# Design review: a minibinder against a DUF2231 protein

The binder covers a mostly helical surface of a DUF2231 domain-containing protein from Actinomycetes. Hydrophobic side chains and glycines make up much of this face, with several charged residues among and around them.

Target sequence: MADKNMFLRTMRRLGESERLDPAVRAAGPLADKLVADRRLRSFFSGEATGIPPHGIATDVPFGAWFMAIFLDLFRDDGTRRAATRLVALGVVAAAPTGITGWAQWARADRATRRIGVVHAAANLTATLIFLASWVARTRDRHRLGVRLARAGGAVAIVGGFLGGHMRSRRTP

Starting binder, 63 residues: GIDLSDPSDRRLFEAVLILGRLIQANQYLPFMIERARNAPGGEDEDVVREAVRREYLHFLFHQ

The binder's first helix runs from target R85 and L89, past D59 and F62, to F7, L8 and R12, while its second helix meets target R167. All structures and binding outcomes here are computed rather than measured. Each trial edits the parent sequence, meaning the best binder up to that point.

## The binder's N-terminus and first helix

Trial 1, G1L+Q24N+E43D, is expected to give a stronger binder. L1 keeps the backbone hydrogen bond to target R85 and adds nonpolar contact with A88 and L89. The shorter N24 still hydrogen-bonds to target T58 and D59 but loses its packing against T58 and F62, and loop residue 43 stays off the interface. The leucine is a plausible source of the gain, though it is not tested alone. All three edits enter the parent sequence.

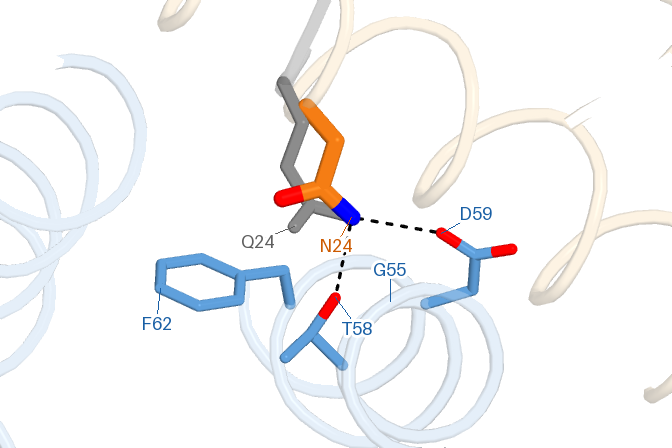
Binder edit Q24N, old side chain in gray and new in orange, with target G55, T58, D59 and F62 in blue. The close-ups each come from a single predicted structure, whose polar contacts are dashed; only those that persist from model to model count as bonds in the text.

Trial 2 makes R21W+F31K+F59Y, and a much weaker binder is expected. The variant cannot be placed reliably, so only the old contacts offer clues. Tryptophan cannot reproduce R21's salt bridge to target D59, and lysine brings a charge where F31 lies against target F7, L8 and M11. The third site, F59, rests on target R167.

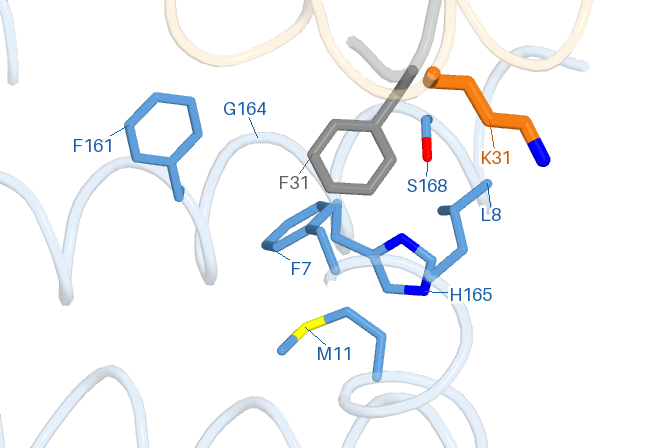
F31K among target F7, L8, M11 and H165.

With L17T+R21K+E34R, trial 3 is expected to bind much more weakly, and its placement is also uncertain. In the parent sequence, L17 only grazes target D59 and V60, while R21 and E34 pair with target D59 and R12. K21 keeps the charge with less reach, and R34 would set one arginine against another, a likely cost.

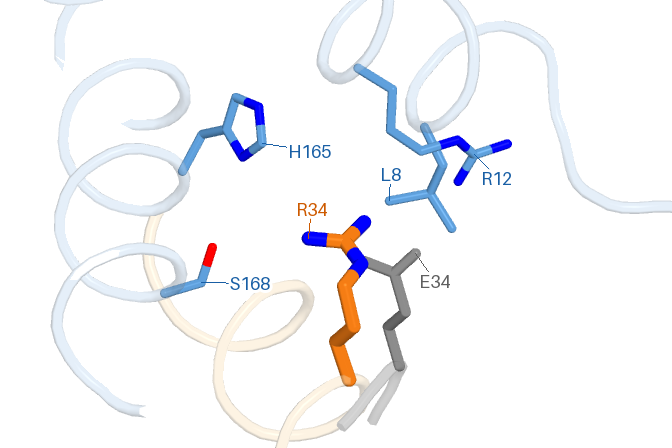
E34R laid onto the parent's pose, near target L8 and R12.

Trial 4, D9Y+F13I+G20S, is expected to be a far weaker binder. No dependable complex emerges. The edits remove the acid that pairs with target R85 and the ring that covers target V60 and L89. They also add a side chain where binder G20 passes close to target D59, F62 and G63, possibly crowding the helices.

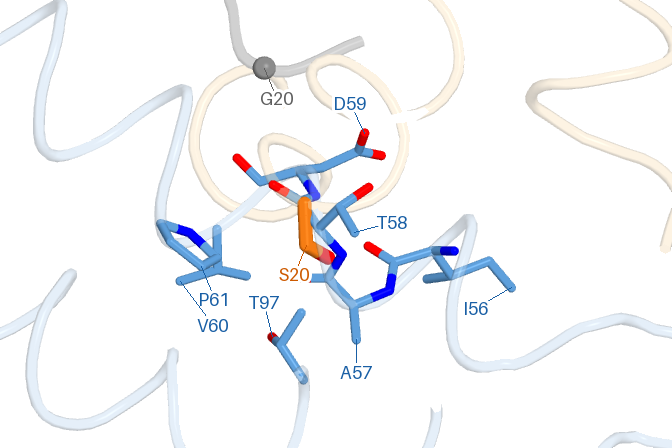
G20S laid onto the parent's pose, with target T58, D59 and V60.

For L17K+G20R+F31W in trial 5, the expectation is much weaker binding, again without a trustworthy placement. Positive charges near target D59 might seem attractive, but arginine may not fit the space a glycine occupies, and tryptophan needs more room than F31 beside target L8 and M11.

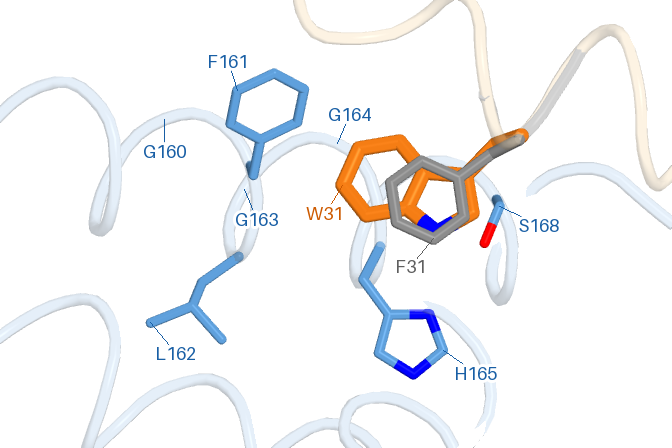
F31W laid onto the parent's pose, with target F161, G164, H165 and S168.

Trial 6 introduces A15Y+F31H+Q63V and is expected to yield a much weaker binder. The binder shifts: H31 hydrogen-bonds to the backbone of target G50, away from the hydrophobic patch, and binder R21 loses its salt bridge to D59. Y15, like alanine, only brushes target M67, and V63 gives up target I56. A polar ring at 31 may anchor the helix poorly.

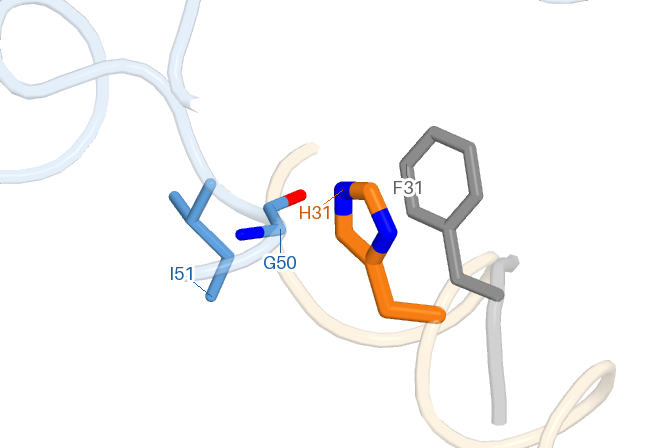
F31H near target G50 and I51, with the old binder laid onto the new pose.

D9Q+L19I+Y28E, trial 7, is expected to weaken binding greatly. Neutral Q9 loses the salt bridge to target R85, and I19 keeps target G63 and M67 but no longer reaches F66. E28 trades the tyrosine's contact with target S168 for a salt bridge to R167, which apparently does not offset the losses.

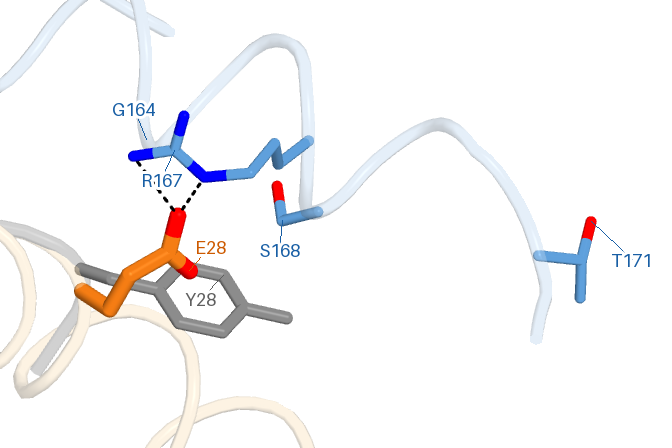
Y28E beside target G164, R167, S168 and T171.

Trial 8 combines L17Q+P30S+Q63N into what is expected to be a far weaker binder. Residue 17 remains marginal, and residue 63 still meets target I56. The clearest local change is at 30, where proline lies against target F7 and F161 but the polar serine only skims F161. The salt bridge from binder E34 to R12 also disappears.

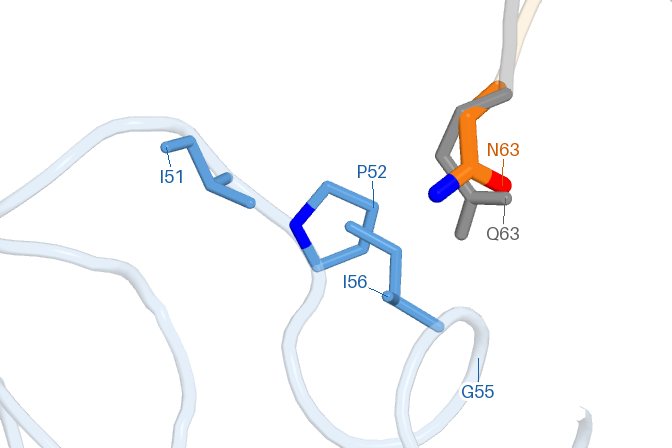
Q63N with target I51, P52, G55 and I56.

## The hydrophobic surface around target M67, F62 and F161

Trial 9 tests V16I alone and is expected to bind about as well as the parent sequence. Isoleucine keeps valine's contacts with target G63 and A64 and extends to M67 and L86. The site seems to accept the extra carbon without rewarding it, so V16 stays.

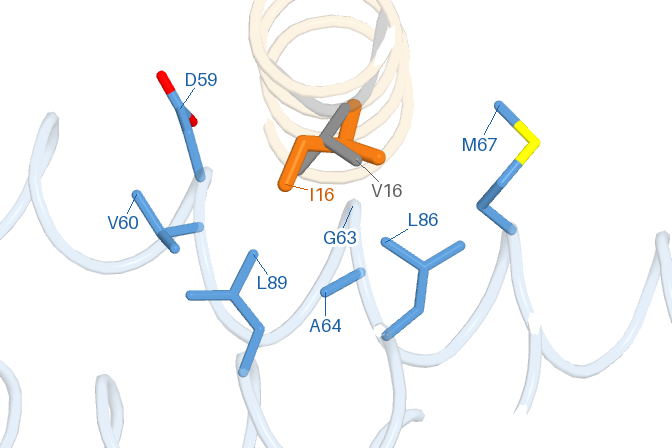
V16I among target G63, A64, M67 and L86.

Trial 10, the single edit Q27F, is expected to produce a stronger binder. Glutamine lies over target G160 and F161, and phenylalanine keeps both while reaching F62 and I157. Glycine leaves the target helix open to a flat ring, and the nonpolar neighbours probably suit that ring better than an amide. F27 joins the parent sequence.

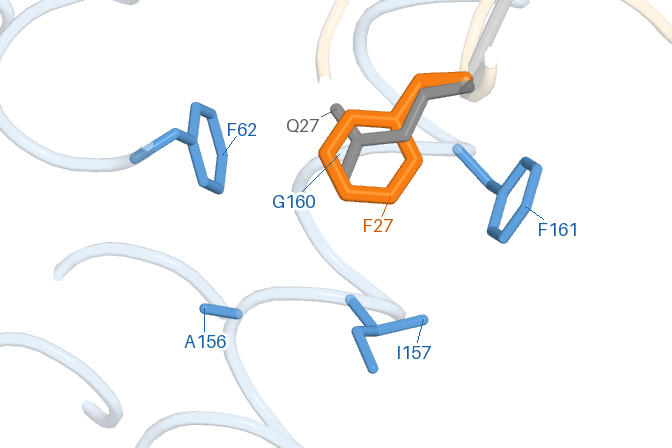
Q27F among target F62, I157, G160 and F161.

In trial 11, F27Q+F31W+Q63W gives a binder expected to be much weaker. Returning to Q27 surrenders target F62 and I157. W31 hydrogen-bonds to the backbone of target F161 but loses F7, as does binder P30. W63 adds target I51 alongside I56. The reversal at 27 probably explains part of the decline, while the tryptophans' share is unresolved.

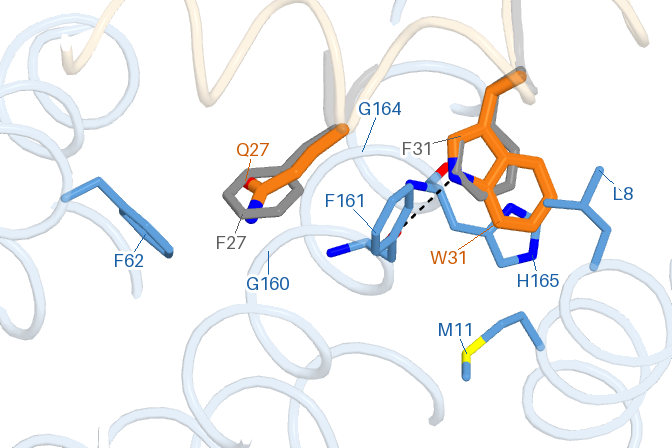
F31W and F27Q with target L8, M11, F62 and F161.

Trial 12, R21Q+P30H+F31Y, is expected to bind far more weakly. Q21 cannot form the salt bridge to target D59, although H30 retains proline's partners, target F7 and F161. Y31 keeps target S168 but leaves F7, L8, M11, G164 and H165, suggesting that its hydroxyl is hard to accommodate there.

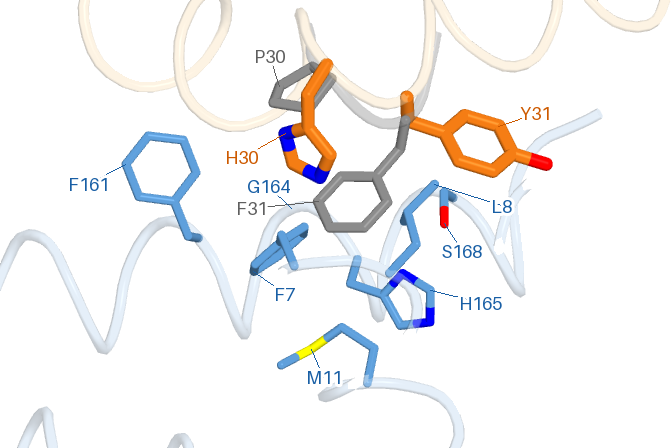
F31Y and P30H with target F7, L8, M11, F161 and S168.

From D9W+L17Y+F27H in trial 13, a much weaker binder is expected. W9 forfeits the salt bridge to target R85, and the smaller, more polar H27 loses target I157. Y17 engages more than leucine does, touching target I56 and hydrogen-bonding to D59, but this does not rescue the combination.

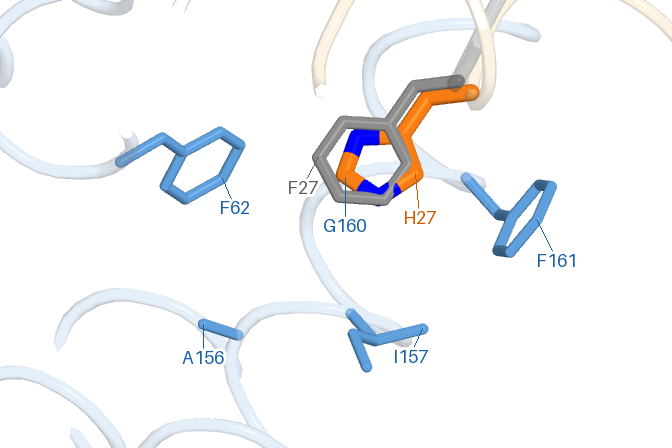
F27H beside target F62, I157, G160 and F161.

## The binder's second helix and the interface margins

Trial 14 makes M32I+H58R+F61A, and the result is expected to be a stronger binder. None of these positions holds a lasting target contact before or after, so their own contacts do not explain it. Elsewhere, binder H62 gains target I56 and a hydrogen bond to D59, and binder R35 bonds to the backbone of P172, while binder N24 and Q63 release T58 and I56, respectively. The helices may settle differently. All three edits are carried forward.

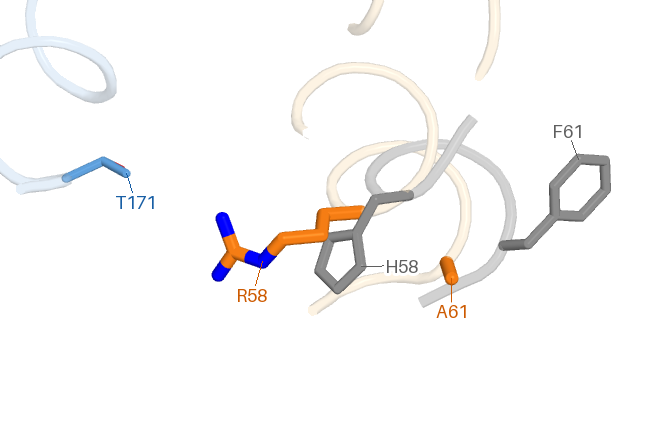
H58R and F61A with target T171.

Trial 15, I2A+V16I+R35V, is expected to be a weaker binder. A2 no longer reaches target L89, and binder L1 loses much of its hold. Valine cannot make R35's hydrogen bonds to the backbone of target S168, T171 and P172. I16 exchanges target V60 for L86. Since V16I alone made little difference earlier, the other edits are the likelier causes.

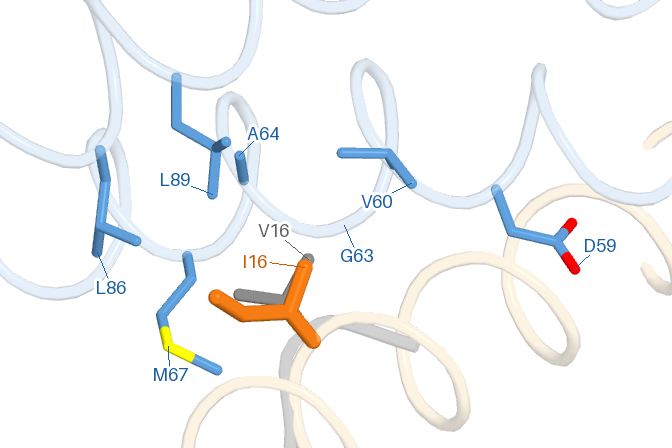
V16I with target V60, G63, A64, M67 and L86.

With L19K+E34Y+Q63R, trial 16 is expected to leave binding essentially unchanged. K19 loses target G63 but keeps M67, perhaps through its aliphatic stem. Y34 stays against target L8 and replaces the salt bridge to R12 with packing and a hydrogen bond, which may compensate. Residue 63 remains at the fringe of target R167. The parent sequence is retained.

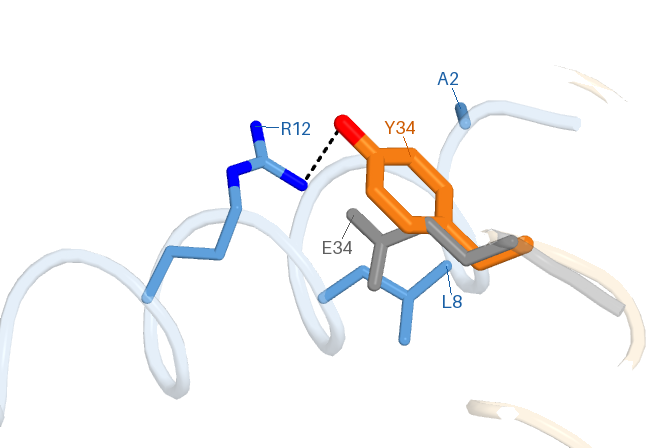
E34Y near target A2, L8 and R12.

Trial 17 applies I2T+I23F+P30V, for a binder expected to be much weaker. T2 leaves target L89, and neighbouring binder L1 loses R85, A88 and L89. The bulkier F23 keeps target F66 but loses F62, while V30 keeps target F161 and trades F7 for L8. The loosened N-terminus probably contributes, though the edits cannot be separated.

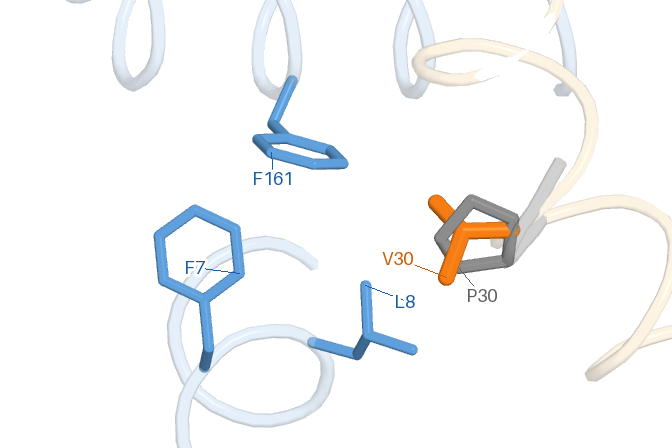
P30V beside target F7, L8 and F161.

## The interface as a whole

The best design comes from trial 14 and carries G1L+Q24N+Q27F+M32I+E43D+H58R+F61A. It is expected to be a much stronger binder than the start, and its interface is predicted with confidence.

Final binder sequence: LIDLSDPSDRRLFEAVLILGRLINANFYLPFIIERARNAPGGDDEDVVREAVRREYLRFLAHQ

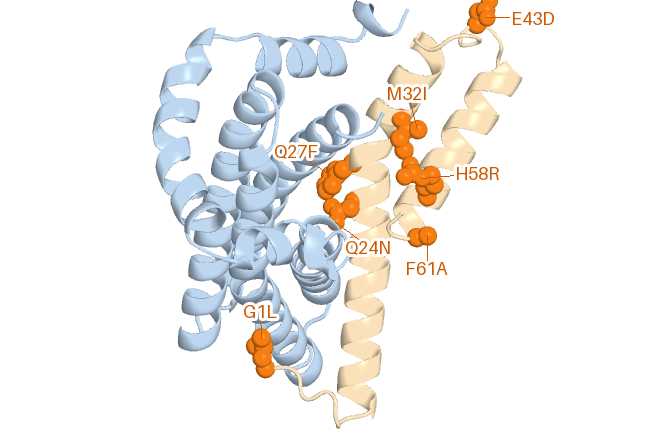
The final complex, with the target in pale blue, the binder in pale orange and side chains that differ from the start as orange spheres.

The predictions favor a largely hydrophobic helix face with phenylalanine at binder positions 27 and 31. F27, against target F62, I157 and F161, is the only gain traced to a single edit. F31 covers target F7, L8 and M11, and every combination replacing it fares much worse. Nonpolar residues at binder 1, 2 and 13 cover the area around target L89, valine or isoleucine suits 16, and I23 and P30 complete the binder's face.

They also favor polar partners around that face: binder D9 for target R85, R21 and N24 for target D59, and R35 for the target's C-terminal backbone. Binder 19 and 34 appear more flexible, accepting lysine and tyrosine together, and positions off the interface are worth varying.

On the evidence of combined edits, the predictions argue against removing the charge at binder 9 or 21, enlarging G20, placing arginine opposite target R12, or putting more polar side chains at binder 27, 30 or 31.